Side-chain changes at the interface between a nanobody and a STAS domain protein

The target was a STAS domain-containing protein from Desulfobacteraceae, and the sequence used may represent one domain of it. The site was a largely helical surface bordered by loops, with both polar and hydrophobic side chains.

Target sequence: MEIIQENTKGVEIFSVKGSLDSNTSTEFETRIYAALESGQRKLILNLEDLEYISSAGIRVMLKTTKDLKRMEGTVVLCALQDYVKEVFDIAGFDGYLNIEKSLEEAMVKI

The binder was a nanobody (VHH) with this starting sequence: QVQLVESGGGLVQPGRSLRLSCAASGYTISDSVMAWYRQAPGKQRELVASIISEDFTNYADSVKGRFTISRDNGKNTVYLQMNSLKPEDTAVYYCNVPGRGYWGQGTQVTVSS

Folding the sequences together gives this model.
């Protein structure tokens, strides 16, 4: 797993490559919450290169979404590969999150 | 080799209960979202229930309050408890690992007076 983190116009962008599973989800969560602790409240998760997600990875995303809503912030997911999108649809997560087709569209909406 | 084997289907009267099981081999279900689908004759396969964890389950509106999805990670098995069955629940029920393309063979549930 590789995470590239950048800030553009007050938006913290996490680009995740590879797999989010029980082995890798802890680092992902740590980086997200470090950004929240530093005051970031507008997050984009760019999942263009995310090839696999386990229940552990999904739980991190659910927790992040819940916590950001409580903090009056926003998280937008974008560029989901088809299989990851299918998993989110089946889990009922899509009605809970803002999902955009691309990073560009996510930047416009956030 | 991954196999999902459904069991517990049968013919029952309306208002009765059935419990379906999906035993997995060659795949550890605790790391996955697991789902039950059903397909009635002449209809598209539809999602019935999914489980991420005990705290995160999802149900079709038509089965909410009557069906419960659960799993036993020690037995590597997913369950669907189906209460207050209606004729509209008649279908072949399939176990699935979303995003992986793994499907069971299906188990027939028939609810008829």

Residues were numbered sequentially along each chain, not by an antibody scheme. The site on the target comprised a loop bearing Asp21 and Ser22, a stretch from Tyr52 to Leu62, and another from Tyr83 to Phe93. The nanobody met it with its three binding loops (CDR1, CDR2 and CDR3) and part of its framework. In each round, a script made one change to the running best. All structures were computed, and every effect was inferred from a comparison of predicted interfaces rather than measured.

The first round changed Tyr27 to Thr in CDR1, where the tyrosine only grazed target Tyr52. In the model, this appeared to leave the binder no better or worse at binding, and the starting design was retained. Thr27 made no stable contact, which suggested that the ring had contributed little.

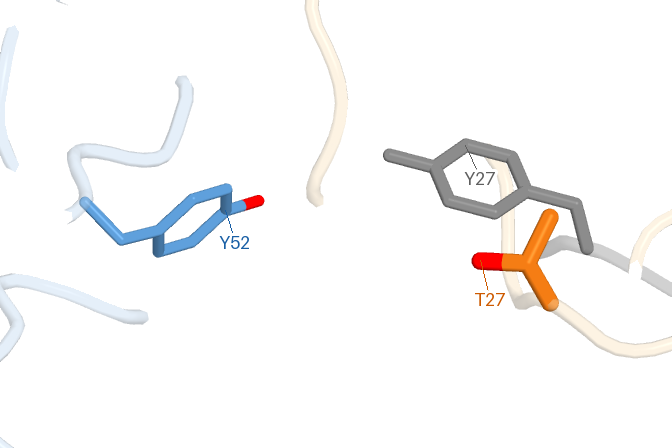
Tyr27 to Thr near target Tyr52, with the old side chain in gray, the new one in orange and the target in blue. The close-ups each come from a single predicted structure, whose polar contacts are dashed; only those that persist from model to model count as bonds in the text.

The second round changed Pro98 to Leu in CDR3, where the proline rested against target Val87 and Ile90. The mutant was predicted to bind less avidly than the running best and was set aside. It could not be placed reliably on the target, so its contacts were unknown, but leucine may have been too large for the space.

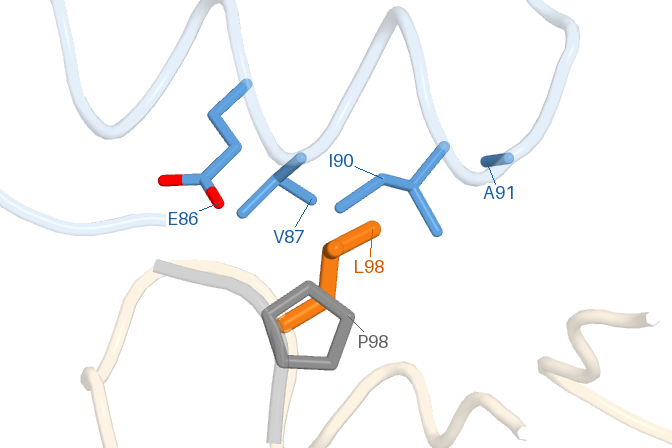
Pro98 to Leu, superimposed on the earlier design's pose, with target Glu86, Val87, Ile90 and Ala91.

In the third round, Ser30 to Tyr replaced a CDR1 residue in marginal contact with target Ser55. The change seemed to leave predicted affinity intact and was not kept. Tyr30 found no lasting partner, although binder Asp31 now lay against target Ser54. The added ring probably sat outside the interface.

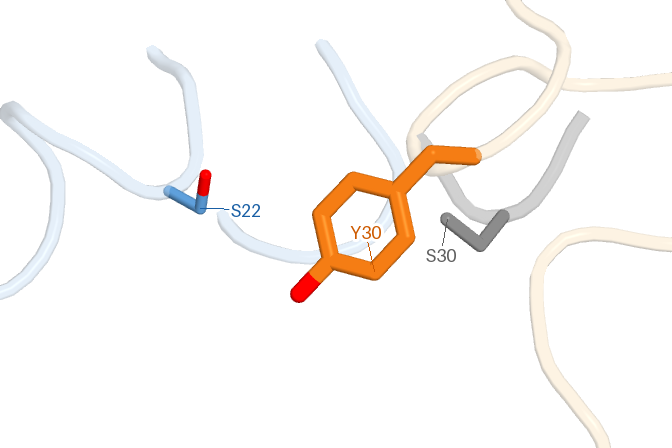
Ser30 to Tyr, shown with target Ser22.

The fourth round changed Ser50 to Trp in CDR2. The serine lay against target Ile90 and formed a hydrogen bond to its backbone. In the model, tryptophan appeared to make the nanobody a poorer binder, and it was discarded. No dependable binding pose emerged. A bulky indole would probably both forfeit the serine's hydrogen bond and crowd a closely fitted spot.

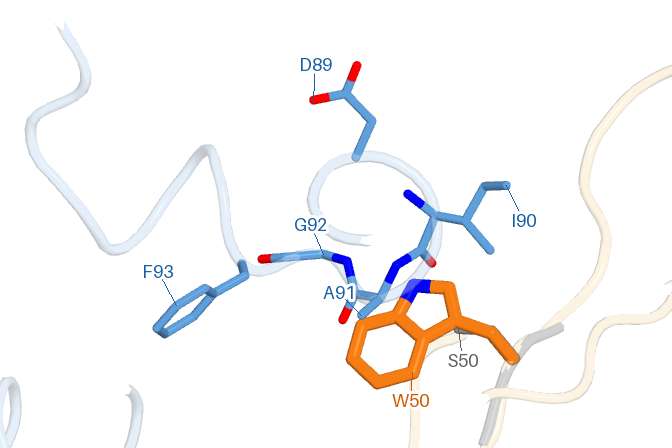
Ser50 to Trp, superimposed on the earlier design's pose, with target residues Asp89 to Phe93.

The fifth round changed Ser32 to Ile in CDR1, where the serine lightly brushed target Tyr52 and Ser55. The mutant was expected to bind much as the running best did and was not adopted. Ile32 formed a backbone hydrogen bond to target Ser55, but such a bond does not involve the binder's side chain, and the larger group brought no evident benefit.

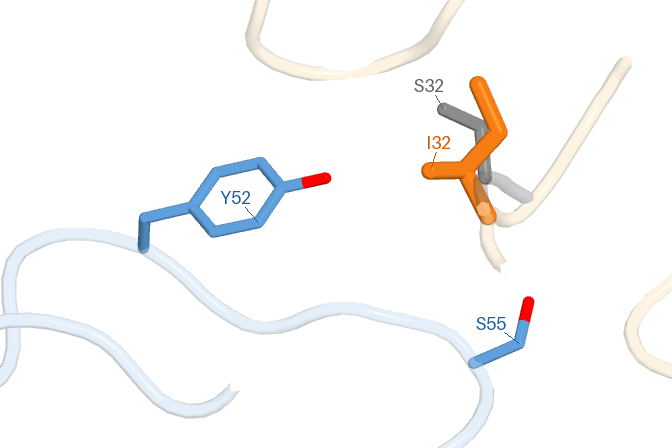
Ser32 to Ile, shown with target Tyr52 and Ser55.

In the sixth round, Ile52 to Ser altered a CDR2 residue that lay against target Ser55, Ile58 and Ala91. The change seemed to diminish predicted affinity, so isoleucine stayed. The variant's position on the target was uncertain, but a small polar side chain presumably could not replace the hydrophobic contact.

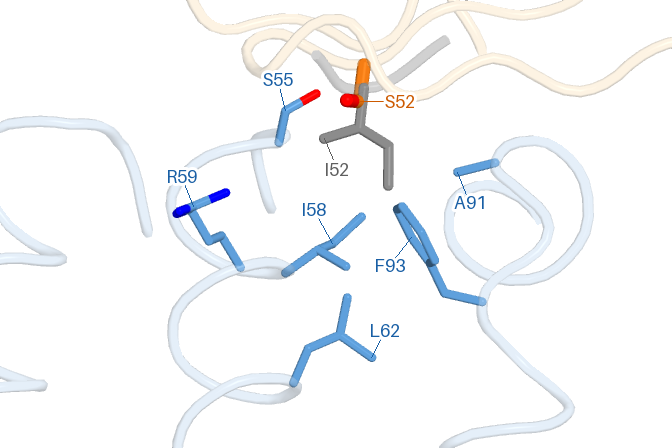
Ile52 to Ser, shown with target Ser55, Ile58, Arg59, Leu62, Ala91 and Phe93.

The seventh round changed Pro98 to Ala, removing the ring that met target Val87 and Ile90. In the model, this appeared to improve binding, and the variant became the running best. Ala98 retained the contact with Ile90. No new contact at this position explained the gain, but together with the leucine result it suggested a tight space in which a methyl group fitted more easily.

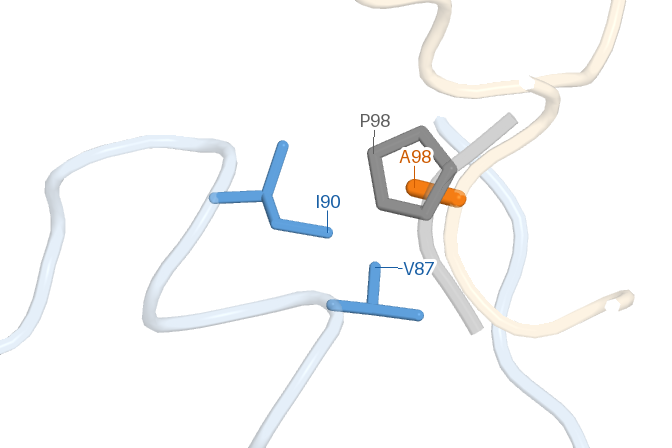
Pro98 to Ala, shown with target Val87 and Ile90.

The eighth round changed Asp31 to Lys in CDR1. In the running best, the aspartate lay against target Ser22 and formed hydrogen bonds to Ser22, Ser54 and Ser55 and to the backbones of Ser22 and Ala56. Its own backbone also bonded to that of Ser55. The mutant was predicted to bind less avidly and was dropped. Of these contacts, Lys31 kept only the bond between backbones, while binder Ser30 gained a backbone bond to Ser55. A carboxylate can accept hydrogen bonds from hydroxyls and backbone amides, which lysine's charged amine cannot do, and this probably accounted for the loss.

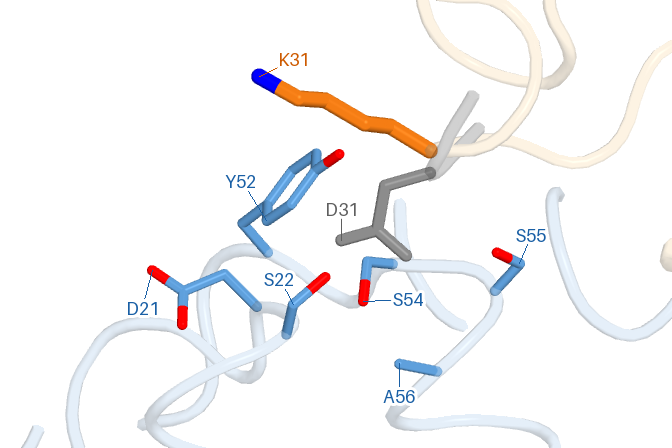
Asp31 to Lys, shown with target Asp21, Ser22, Tyr52, Ser54, Ser55 and Ala56.

In the ninth round, Ile52 to Val shortened a side chain that by then touched target Ser55, Ala91 and Phe93. The change seemed to enhance predicted affinity and was carried forward with Ala98. Val52 met target Ser55, Ile58 and Phe93, although binder Asp31 lost its bond to the backbone of Ser22. Unlike serine, valine preserved a branched hydrophobic surface, and its smaller size may have eased the fit.

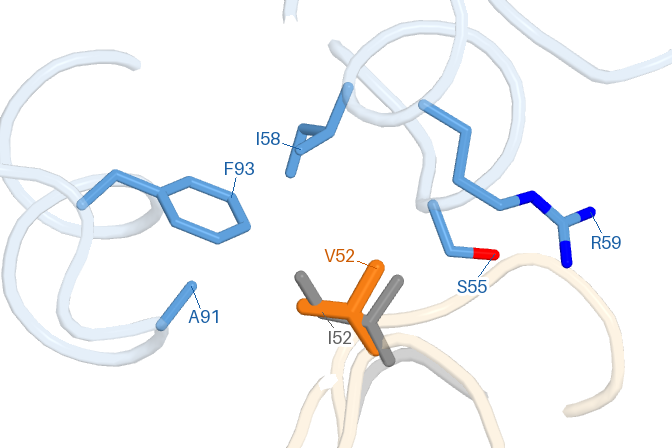
Ile52 to Val, shown with target Ser55, Ile58, Arg59, Ala91 and Phe93.

The tenth round changed Ala98 to Ser, where the alanine sat against target Ile90. In the model, this appeared to leave the binder worse at binding, and alanine was retained. Ser98 only skimmed target Val87 and Ile90, and the return of the bond from binder Asp31 to the Ser22 backbone did not compensate. Small size was apparently insufficient, perhaps because a hydroxyl is poorly accommodated beside aliphatic side chains.

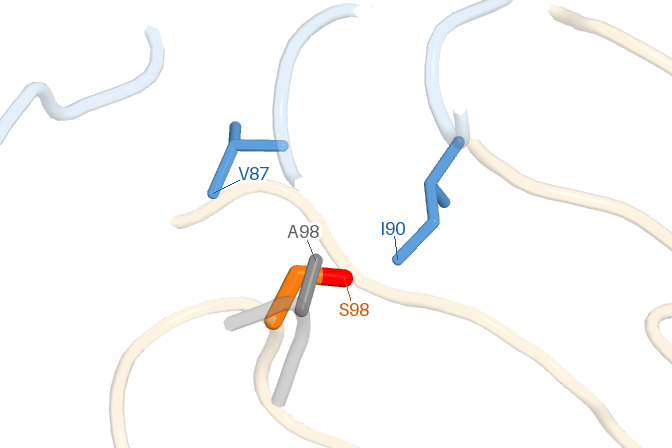
Ala98 to Ser, shown with target Val87 and Ile90.

The eleventh round changed Phe56 to Ile in CDR2, where the ring leaned on target Leu62. The mutant was predicted to bind far more avidly, and Ile56 joined Val52 and Ala98 in the running best. The isoleucine lay against target Phe93 instead. Elsewhere, binder Asp31 regained its bond to the Ser22 backbone, and the backbones of binder Ser32 and Val52 formed hydrogen bonds to target Ser55. Replacing the rigid ring with an aliphatic group may have let both CDR1 and CDR2 settle more closely, spreading the benefit beyond the altered residue.

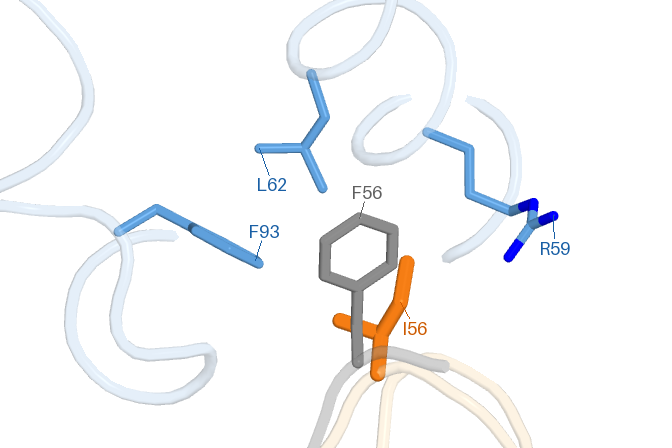
Phe56 to Ile, shown with target Arg59, Leu62 and Phe93.

In the twelfth round, Arg100 to Tyr replaced a CDR3 residue that rested on target Tyr52. The change seemed to diminish predicted affinity sharply and was rejected. Tyr100 still touched the same ring, but binder Val52 lost contact with target Ala91, as did binder Ala98 with target Val87. The stiffer side chain may have shifted the nanobody, and the loss of arginine's charge, which can interact favorably with an aromatic face, may also have mattered.

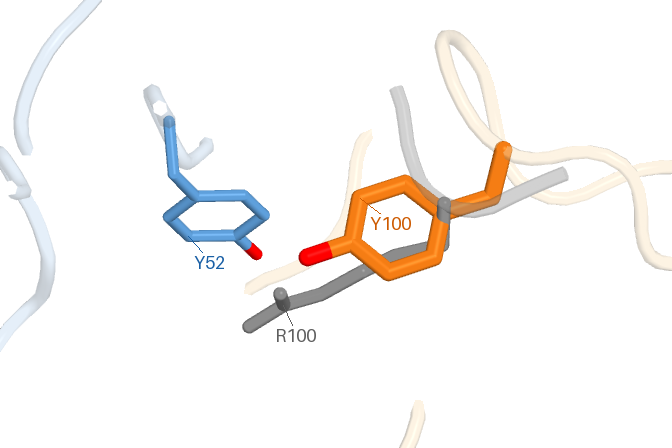
Arg100 to Tyr, shown with target Tyr52.

The thirteenth round changed Ser53 to Lys in CDR2, where the serine scarcely reached target Arg59. In the model, binding appeared neither better nor worse, and the running best stood. Lys53 had no persistent contact and probably pointed into solvent, away from the arginine's like charge.

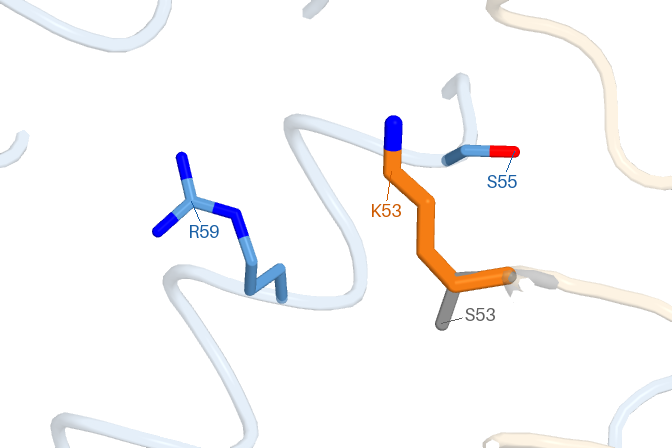
Ser53 to Lys, shown with target Ser55 and Arg59.

The fourteenth round changed Ile56 to Met at the contact with target Phe93. The mutant was expected to bind about as well as the running best, so isoleucine remained. Met56 reached target Arg59 and Leu62 as well as Phe93, yet the wider contact brought no clear advantage. Both non-aromatic side chains met Phe93, whereas phenylalanine had rested on Leu62, and this may have been the more important distinction.

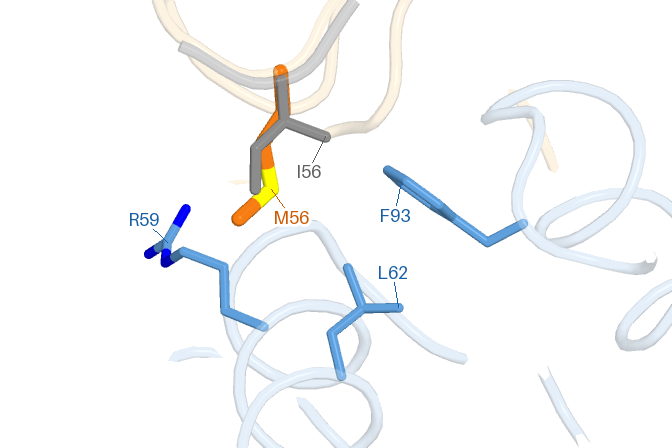
Ile56 to Met, shown with target Arg59, Leu62 and Phe93.

In the fifteenth round, Gly99 to Ser added a side chain where CDR3 passed lightly over target Tyr52, Tyr83 and Val87. The change seemed to lower predicted affinity and was not kept. Ser99 made only glancing contact with target Tyr52, Ile53 and Val87, and binder Val52 parted from target Ala91. Glycine may have allowed a close approach or a backbone shape that serine disfavored.

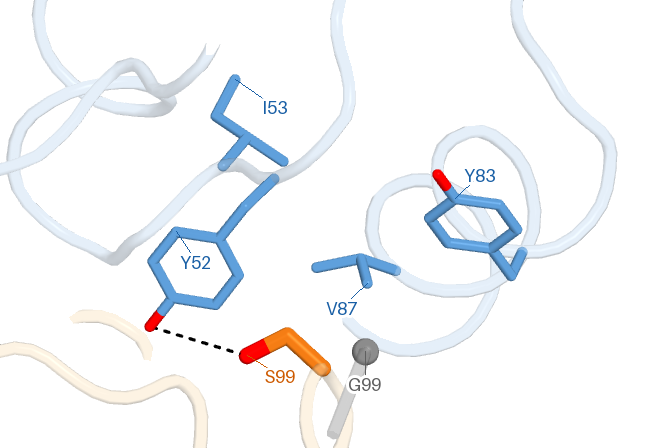
Gly99 to Ser, shown with target Tyr52, Ile53, Tyr83 and Val87.

The sixteenth round changed Ala98 to Val, the alanine by then touching both target Val87 and Ile90. In the model, this appeared to weaken binding, and alanine was again retained. Val98 kept both contacts, but binder Val33 lost its contact with target Val87, and binder Val52 its contact with target Ala91. The extra bulk probably held neighboring parts of the nanobody away from the surface.

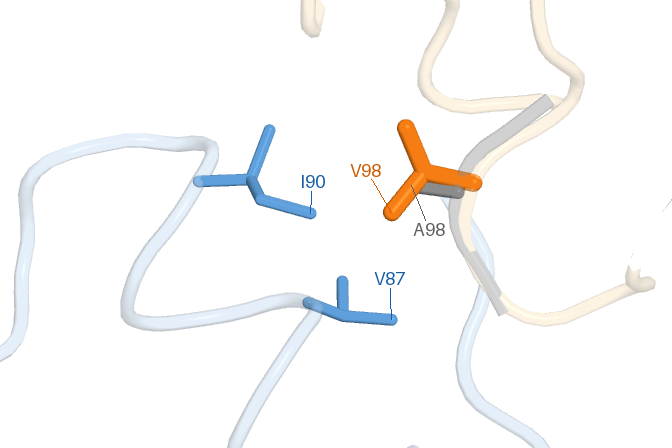
Ala98 to Val, shown with target Val87 and Ile90.

The best design overall combined Pro98 to Ala, Ile52 to Val and Phe56 to Ile. It was predicted to bind far better than the starting nanobody, and its interface was modelled with confidence.

Final sequence: QVQLVESGGGLVQPGRSLRLSCAASGYTISDSVMAWYRQAPGKQRELVASIVSEDITNYADSVKGRFTISRDNGKNTVYLQMNSLKPEDTAVYYCNVAGRGYWGQGTQVTVSS

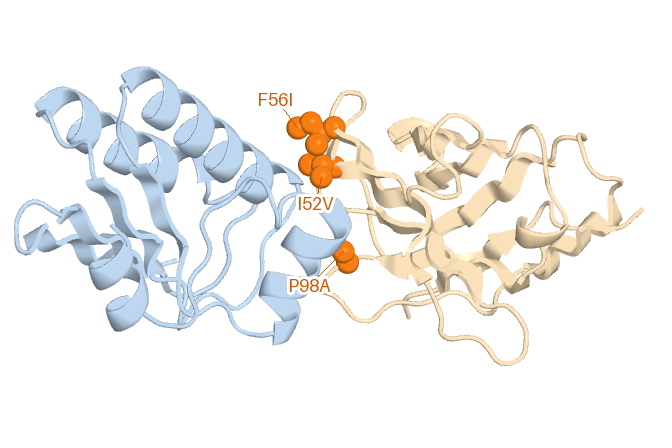
The whole final complex, with the target in pale blue, the binder in pale orange and the side chains that differ from the start as orange spheres.

Taken together, the predictions favored a polar anchor beside a closely fitted hydrophobic patch. The anchor was binder Asp31, whose hydrogen bonds engaged target Ser22, Ser54 and Ala56, supported by bonds from the binder's backbone at positions 31 to 33 and 52 to target Ser55. Against target Val87, Ile90, Ala91 and Phe93, they favored a very small nonpolar residue at binder position 98, a compact hydrophobic one at 52, and isoleucine or methionine at 56. They also favored keeping Ser50 against the backbone of target Ile90, Gly99 in CDR3, and Arg100 on target Tyr52, although only one alternative was tried for each. Binder Val33, Leu47 and Asn58 contacted the hydrophobic patch too but were never varied, and the changes tried at 27, 30, 32 and 53 made little predicted difference.

The predictions disfavored lysine at binder position 31, added bulk at 50, 98 or 99, serine in place of the hydrophobic side chains at 52 or 98, and the aromatic rings examined at 56 and 100. On this surface, they generally preferred side chains that met the target while leaving the neighboring contacts in place.